# Tuning an antibody Fv against ribosomal protein uL22

Target, large ribosomal subunit protein uL22 from Myxococcota: MQARALVRGISMSPRKMRVVANLVRNKSVEHAVGLLDLMPKKAAGIISKAIKSAAANAEERSGGDASIDQLRIHTIAVDGGSIAKRWMPRSMGRANRINHRTSHLTVVVTDDE

Starting Fv: VH: QVKLQQSGAEFVKAGASVKLSCKTSGYTFTLYLIHWVKQSPGQGLEWIGEIDAEDGETNYNQKFKGKATLTVDKSSSTAYMHLNSLTSEDSAVYYCTSIFGPYFSWGQGTTVTVSS VL: DIELTQSPLSLPVSLGDQASISCTSSQSFQSRFSKPIVHWYLQKPGQSPKLLIYTNSYRASGVPDRFSGSGSGTDFTLKISRVEAADLGIYFCSQYYKSTTTFGGGTKLEIK

Co-folded model of the target and the binder:
Amino acid sequence: MQARALVRGISMSPRKMRVVANLVRNKSVEHAVGLLDLMPKKAAGIISKAIKSAAANAEERSGGDASIDQLRIHTIAVDGGSIAKRWMPRSMGRANRINHRTSHLTVVVTDDE
Amino acid sequence: QVKLQQSGAEFVKAGASVKLSCKTSGYTFTLYLIHWVKQSPGQGLEWIGEIDAEDGETNYNQKFKGKATLTVDKSSSTAYMHLNSLTSEDSAVYYCTSIFGPYFSWGQGTTVTVSS
Amino acid sequence: DIELTQSPLSLPVSLGDQASISCTSSQSFQSRFSKPIVHWYLQKPGQSPKLLIYTNSYRASGVPDRFSGSGSGTDFTLKISRVEAADLGIYFCSQYYKSTTTFGGGTKLEIK
Repeated sequence: MQARALVRGISMSPRKMRVVANLVRNKSVEHAVGLLDLMPKKAAGIISKAIKSAAANAEERSGGDASIDQLRIHTIAVDGGSIAKRWMPRSMGRANRINHRTSHLTVVVTDDE
Repeated sequence: QVKLQQSGAEFVKAGASVKLSCKTSGYTFTLYLIHWVKQSPGQGLEWIGEIDAEDGETNYNQKFKGKATLTVDKSSSTAYMHLNSLTSEDSAVYYCTSIFGPYFSWGQGTTVTVSS
Repeated sequence: DIELTQSPLSLPVSLGDQASISCTSSQSFQSRFSKPIVHWYLQKPGQSPKLLIYTNSYRASGVPDRFSGSGSGTDFTLKISRVEAADLGIYFCSQYYKSTTTFGGGTKLEIK
């Protein structure tokens, strides 16, 4: 059984997200949460929340039978978002928009062996 | 691997301030948290706080709020800790550490000795 | 804030002995996603601390398998199956909780 969480539009570069994601890939949920205590807080917080959301979805899908100690991270993928440019035509000189990289995070947990 | 070189020993009078430095070398300074830890004889390790090298955001141990101020200079890959209003209780060895997952690097420590 | 209580404060051993060091967390609330997680460090004489065990039971790179960590709830144990001279020093547990890091008081492993 698998369960998923998707987080879109993260205001953080895919590179930093991927470095953290790579360290927790294929780990048990318990192991991953412990490693995230030792990571930069912004990336770790986002990834930890996504893992917990996927685990909660797994519990719901199983009717309460799935235990967090039986879950592992099957998939954790960081996709690069487009660079968002925002223009305000009538106030172009006052709309000093900075290009923002966004990330999308997908987490899949499983209780499969 | 990140290597951490801390500034030299400080001998200062009570009431003064000191600024300790922690120069890093290795890959990508901005990927790491820099932590500061106090070690006093008989009291073990005390966590002072942490700073994100990318954006300078900090978290402090409540005991050290108002005592310690953490900053970074990205252009020199250097973290700093400023200690104000020094007393004899601030005499200790101060470590910086670079933490990323299971990868830890500790500086060699800076001894601060506060005289009355 | 939480407290970590280590015992014993001093642990005299002979080389080759098994050693066991305890760490207890004062964390009162637990949930499926809020269980205490403990890390272990060794500080050898004249050196900076080094990570031994992270996330309760996983050995850091280069740490020999005679070191093992275990624990559940709020009680955690570091075991050394056969103490060597290189293992002497002060052992600290630590825990990250609600944006703060706490260290235990330390356990000095020393020769009888």

The site was largely helical, with a hydrophobic patch (Val19, Leu23, Leu35, Leu38, and the loop residues Met39 and Pro40) flanked by Lys16, His31, Asp37, Lys42 and Glu59. Antibody residues carry H: (heavy) or L: (light) and are numbered sequentially along each chain; target residues have no prefix.

Every structure and binding outcome here was computed, not measured. Each candidate was built on the baseline, the best design up to that point, and compared with it.

## Candidate 1

Leucine went in place of H:Phe100, which packed on Val19, Leu23 and Pro40, and arginine in place of L:Ile37, which lay against Gly34. The predicted verdict was detrimental. The arginine formed a salt bridge with Asp37, but the leucine held no steady contact and the pose shifted, drawing H:Asp52 and H:Glu54 to Lys41. That rearrangement may have outweighed the new bridge.

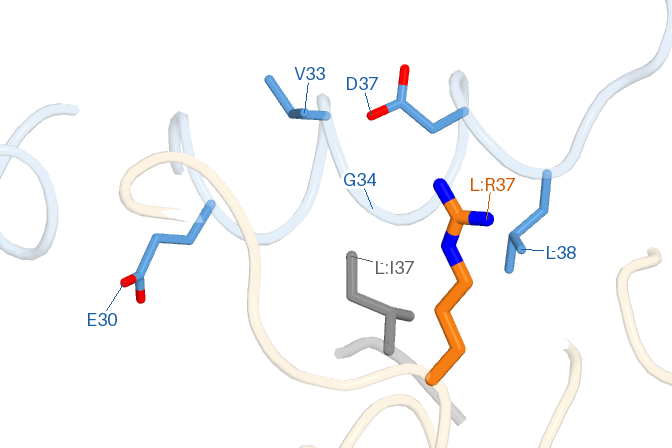
Arginine in place of L:Ile37 near Asp37 and Leu38, with the old side chain gray, the new one orange and the target blue. The close-ups each come from a single predicted structure, whose polar contacts are dashed; the text follows the consensus of the predictions, so the two can differ.

## Candidate 2

Arginine in place of L:Ile37 returned, now with valine in place of H:Ile99, a CDR-H3 residue resting on Leu38. Predicted affinity decreased, and no reliable pose emerged. Valine may have been too short for Leu38, though its effect was not isolated.

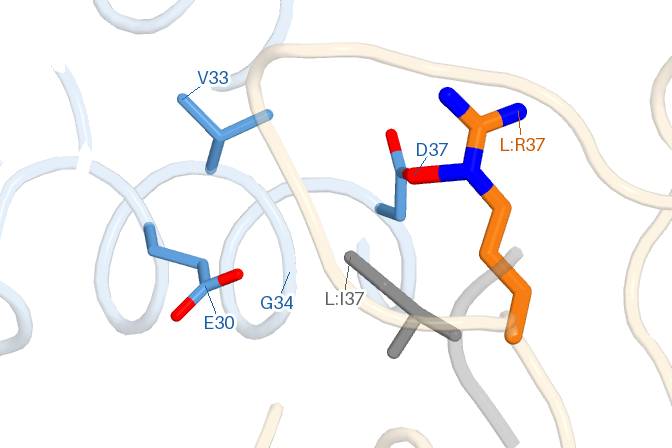
Arginine in place of L:Ile37, with Glu30, Val33, Gly34 and Asp37.

## Candidate 3

This candidate had glutamine in place of H:Glu57, which grazed Lys42, leucine in place of H:Phe100, and valine in place of H:Pro102, which sat on Leu35. Modelled engagement was reduced, and the placement was uncertain. Losing proline's rigidity could have loosened CDR-H3.

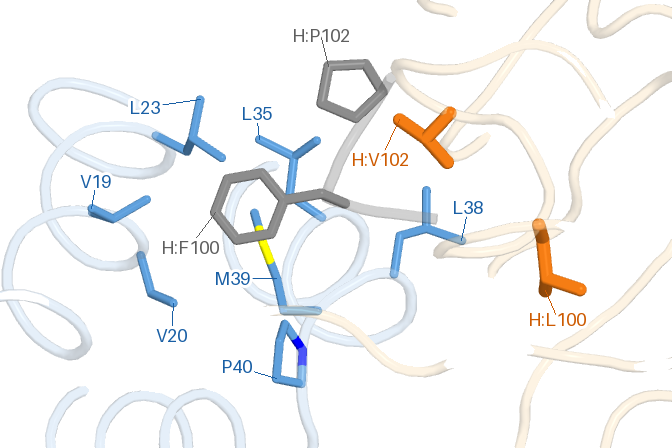
Leucine in place of H:Phe100 and valine in place of H:Pro102, laid onto the earlier pose near Val19, Leu23 and Leu35.

## Candidate 4

Tryptophan went in place of H:Glu50, which brushed Lys41, and glutamate in place of H:Gly101, whose backbone hydrogen-bonded to that of Leu38. The variant was predicted to perform far worse, with no dependable pose. A carboxylate probably fitted badly in so tight and nonpolar a spot, though the bulky tryptophan could also have interfered.

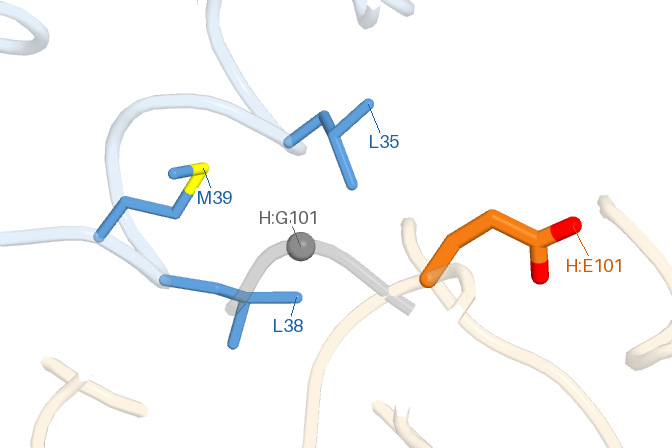
Glutamate in place of H:Gly101 beside Leu35, Leu38 and Met39.

## Candidate 5

The substitutions were valine in place of L:Phe33, which spanned Lys52, Ala55 and Ile68, and tyrosine in place of L:Asn56, which had no lasting contact. Predicted binding was judged worse, and the complex was poorly defined. Valine likely could not cover the surface the ring had.

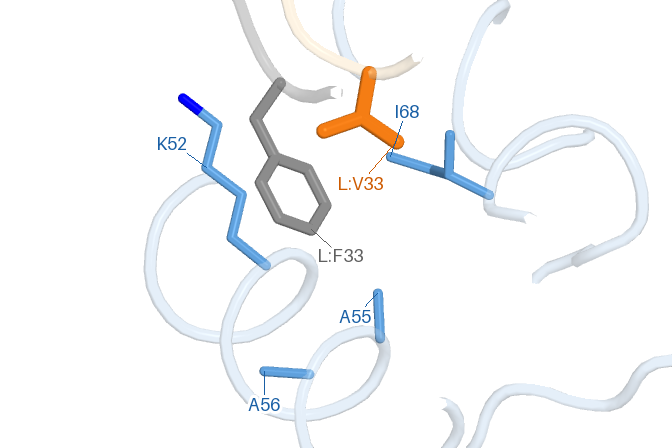
Valine in place of L:Phe33, laid onto the earlier pose near Lys52, Ala55 and Ile68.

## Candidate 6

Glycine went in place of H:Phe100, removing the ring from the hydrophobic patch, and isoleucine in place of L:Tyr54, a framework residue on Leu35. Affinity was expected to stay about the same, and the baseline was kept.

The glycine made no stable contact, but the isoleucine touched His31 and Leu35. H:Tyr32 also reached Val19, H:Ile99 reached Met39, and L:His39 reached Gly34. This repacking may have compensated for the ring.

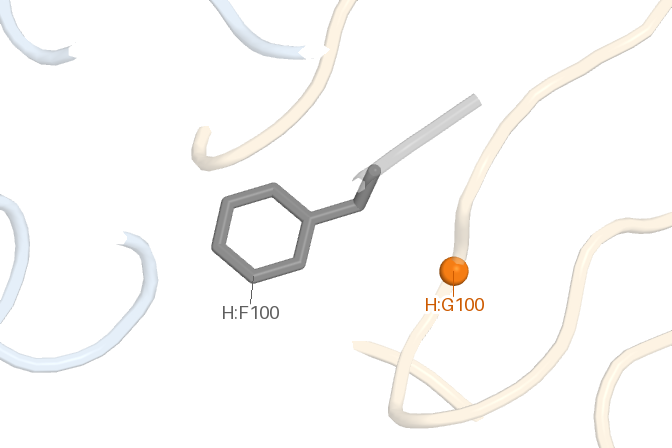
Glycine in place of H:Phe100, with the old binder laid onto the new pose and no target residue close enough to draw.

## Candidate 7

Tyrosine went in place of H:Phe104, which packed on Leu38, and glutamate in place of L:Arg32, which paired with Glu59 and touched Ile68. The computed effect was detrimental, and no trustworthy pose was found. The charge reversal plausibly turned attraction to Glu59 into repulsion, although the added hydroxyl may have contributed.

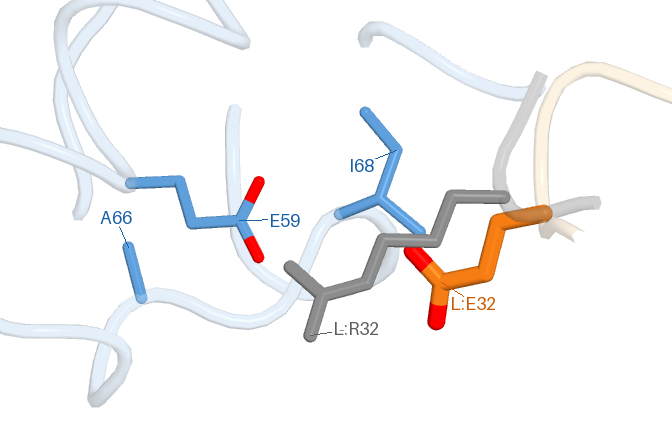
Glutamate in place of L:Arg32, with Glu59, Ala66 and Ile68.

## Candidate 8

This candidate combined leucine in place of H:Tyr32, which lacked a steady contact, valine in place of H:Asp52, which formed a salt bridge with Lys16, and arginine in place of L:Ile37, next to Gly34. Predicted affinity increased, and all three entered the baseline.

The valine packed on Pro40, the leucine grazed it, and the arginine paired with Asp37. Elsewhere, H:Leu31 gained contact with Lys16 and L:Ser34 with Val33. Nonpolar cover for Pro40 may have repaid the lost Lys16 bridge. The arginine had also appeared in two losing candidates, so the accompanying substitutions evidently mattered.

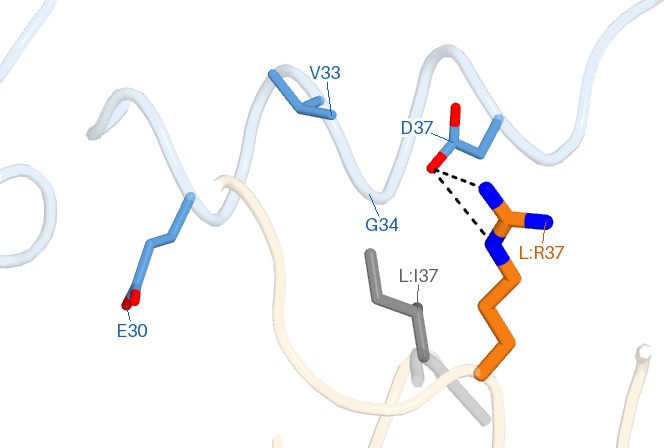
Arginine in place of L:Ile37 beside Val33, Gly34 and Asp37.

## Candidate 9

Tryptophan went in place of H:Leu31, which packed on Lys16, Val19 and Val20, and glutamate in place of H:Gly101, now lightly touching Leu23, Leu35, Leu38 and Met39. Modelled engagement fell sharply, leaving the docking unresolved. A second large loss involving this glutamate made it the likelier cause, but both times it came with a tryptophan.

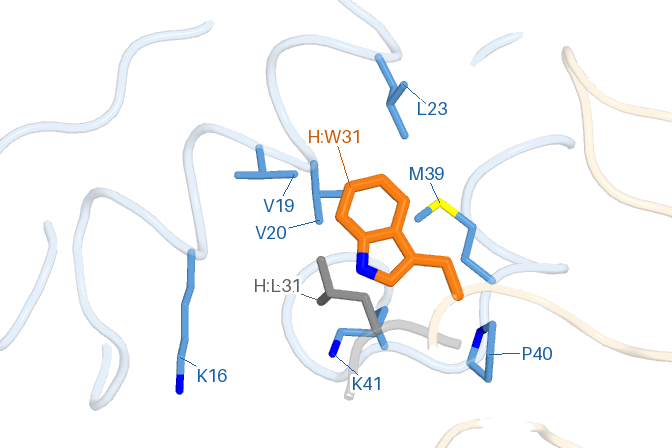
Tryptophan in place of H:Leu31 near Lys16, Val19 and Val20.

## Candidate 10

CDR-H3 received leucine in place of H:Ile99 and histidine in place of H:Phe104, both positions on Leu38, plus isoleucine in place of H:Phe100, then on Val19, Leu23 and Met39. The variant was predicted to perform much worse and had no convincing pose. Reshaping so much of the loop, with a more polar ring beside Leu38, probably spoiled its fit.

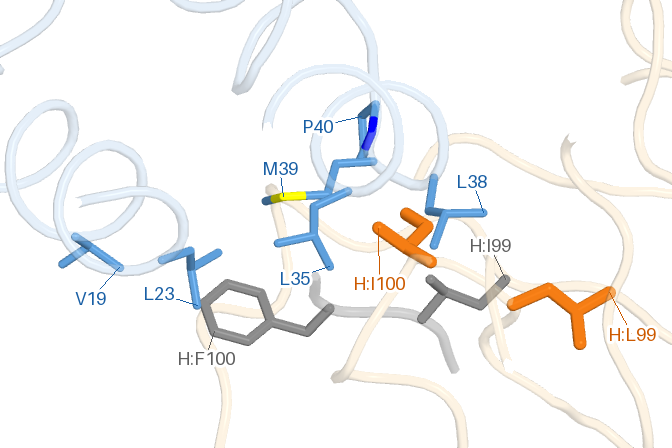
Isoleucine in place of H:Phe100 and leucine in place of H:Ile99, laid onto the earlier pose near Val19, Leu23 and Leu38.

## Candidate 11

Tyrosine went in place of L:Phe33, which touched Val33, Lys52, Ala55 and Ile68, and threonine in place of L:Arg37, the partner of Asp37. Predicted binding was judged better, and both were carried forward.

The tyrosine kept those contacts except Ala55, while the threonine packed on Leu38. The Asp37 bridge was therefore dispensable here, but the contacts did not clearly explain the gain.

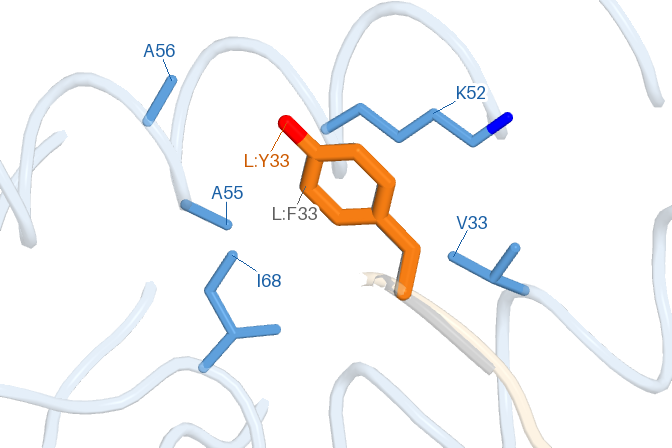
Tyrosine in place of L:Phe33, with Val33, Lys52 and Ile68.

## Candidate 12

Lysine went in place of L:Thr37, which rested on Leu38, and threonine in place of L:Asn56, which had no regular target partner. The pair was expected to boost affinity, and both joined the baseline.

The lysine packed on Gly34, Asp37 and Leu38 and restored the salt bridge, while L:Thr56 still made no steady contact. Lysine's combination of a nonpolar stem and a charged tip likely suited this spot, though it was not tested alone.

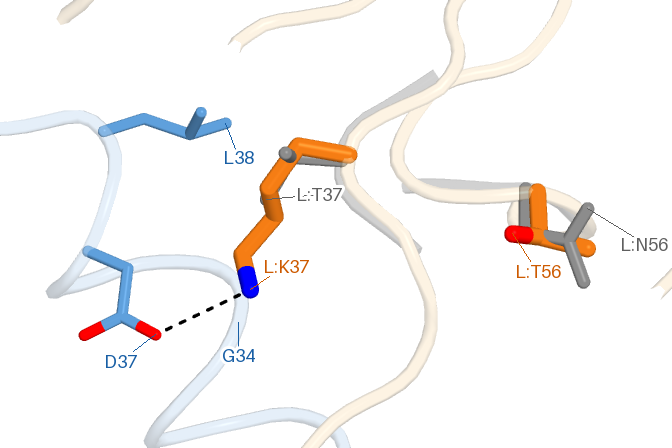
Lysine in place of L:Thr37 and threonine in place of L:Asn56, with Gly34, Asp37 and Leu38.

## Candidate 13

The substitutions were glutamine in place of H:Glu54, which bridged to both Lys16 and Lys42, and isoleucine in place of L:Ser34, on Val33. The predicted verdict was strongly detrimental.

The glutamine only skimmed Lys16, while the isoleucine stayed on Val33. L:Lys35 gained a bridge to Asp69, but H:Leu31 lost Val20, L:Tyr33 lost Val33, and L:Lys37 lost Leu38. Both the missing charge and crowding by isoleucine were plausible causes.

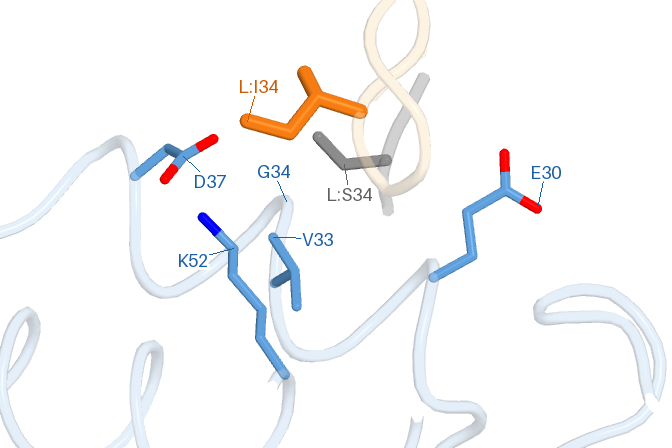
Isoleucine in place of L:Ser34 near Glu30, Val33 and Lys52.

## Candidate 14

Proline went in place of the lysine-binding H:Glu54, and glutamine in place of H:Pro102, on Leu35. Computed affinity decreased steeply, and no pose could be trusted. Proline could not pair with the lysines, and glutamine probably made a poor neighbor for Leu35.

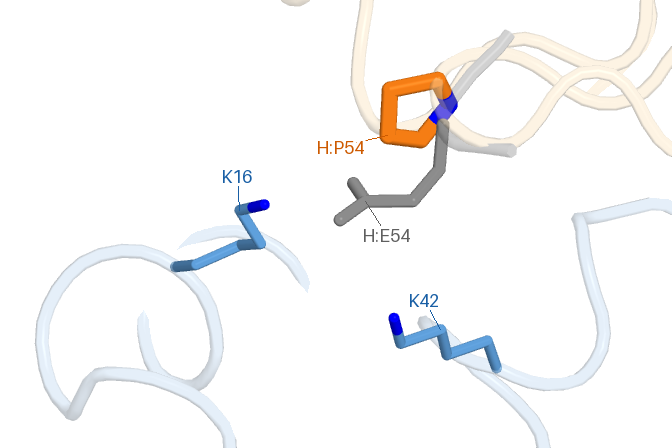
Proline in place of H:Glu54, laid onto the earlier pose near Lys16 and Lys42.

## Candidate 15

Arginine went in place of H:Tyr103, which grazed Leu23, and phenylalanine in place of both L:Tyr54 and L:Tyr58. Both light-chain tyrosines packed on His31, and L:Tyr54 also hydrogen-bonded to it and touched Leu35. Modelled engagement was greatly reduced, with the binding mode unclear. Losing that hydrogen bond or bringing a charge near Leu23 could have been responsible.

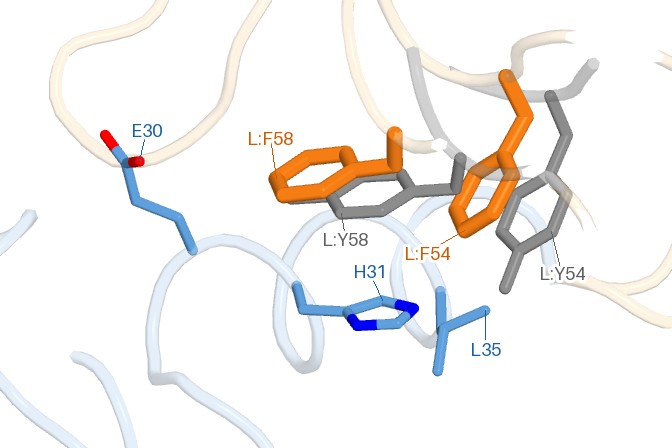
Phenylalanine in place of L:Tyr54 and L:Tyr58, with Glu30, His31 and Leu35.

## Candidate 16

This candidate had glutamine in place of H:Leu32, at the edge of Pro40, arginine in place of H:Pro102, on Leu35, and tryptophan in place of L:Tyr58, on His31. It was predicted to perform far worse and gave no credible pose. A long, charged side chain likely suited Leu35 poorly, though the other substitutions may have shared the blame.

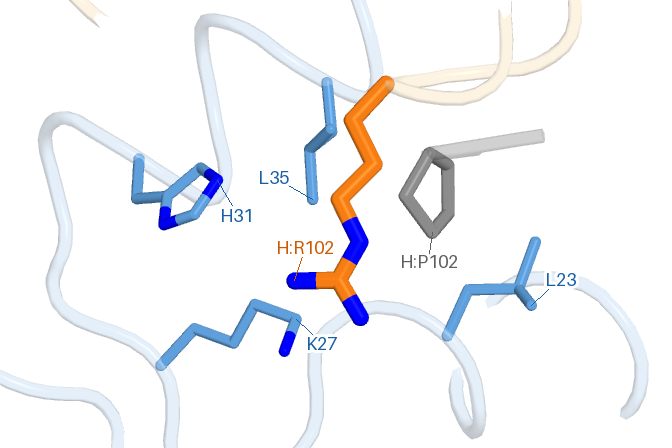
Arginine in place of H:Pro102 near Leu23, Lys27, His31 and Leu35.

## The best design and what the target wants

Candidate 12 was the best overall, with a confidently modelled interface and far better predicted binding than the start. It differed from the starting Fv in carrying H:Leu32, H:Val52, L:Tyr33, L:Lys37 and L:Thr56.

Final Fv: VH: QVKLQQSGAEFVKAGASVKLSCKTSGYTFTLLLIHWVKQSPGQGLEWIGEIVAEDGETNYNQKFKGKATLTVDKSSSTAYMHLNSLTSEDSAVYYCTSIFGPYFSWGQGTTVTVSS VL: DIELTQSPLSLPVSLGDQASISCTSSQSFQSRYSKPKVHWYLQKPGQSPKLLIYTTSYRASGVPDRFSGSGSGTDFTLKISRVEAADLGIYFCSQYYKSTTTFGGGTKLEIK

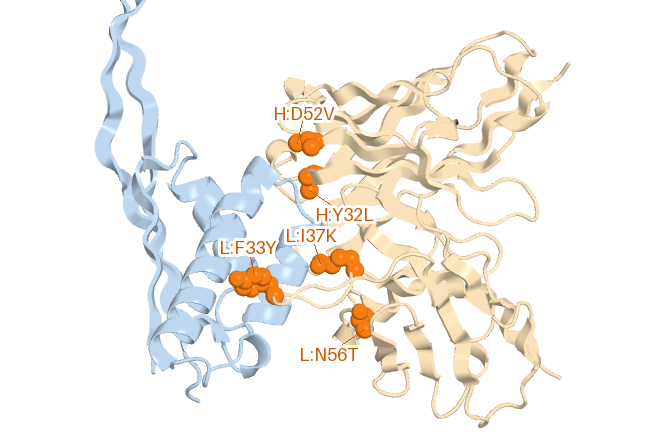
The final complex, with the target pale blue, the binder pale orange and the substituted side chains as orange spheres.

No substitution was tested alone, so the lessons rest on combinations. At the center, the predictions favored nonpolar side chains: H:Ile99 and H:Phe104 on Leu38, H:Pro102 on Leu35, H:Leu31 on Val19 and Val20, and H:Val52 on Pro40. H:Phe100 covered Val19, Leu23 and Met39, although one repacked variant did about as well without it.

Around the rim, they favored complementary charges: H:Glu54 for Lys16 and Lys42, L:Arg32 for Glu59, and L:Lys37 for Asp37, where the lysine also reached Leu38. Aromatic rings suited L:33, against Val33, Lys52 and Ile68, and L:54 and L:58, beside His31.

The predictions argued against glutamate in place of H:Gly101, replacing H:Pro102, shrinking L:33, removing the charge of H:Glu54, or reversing that of L:Arg32.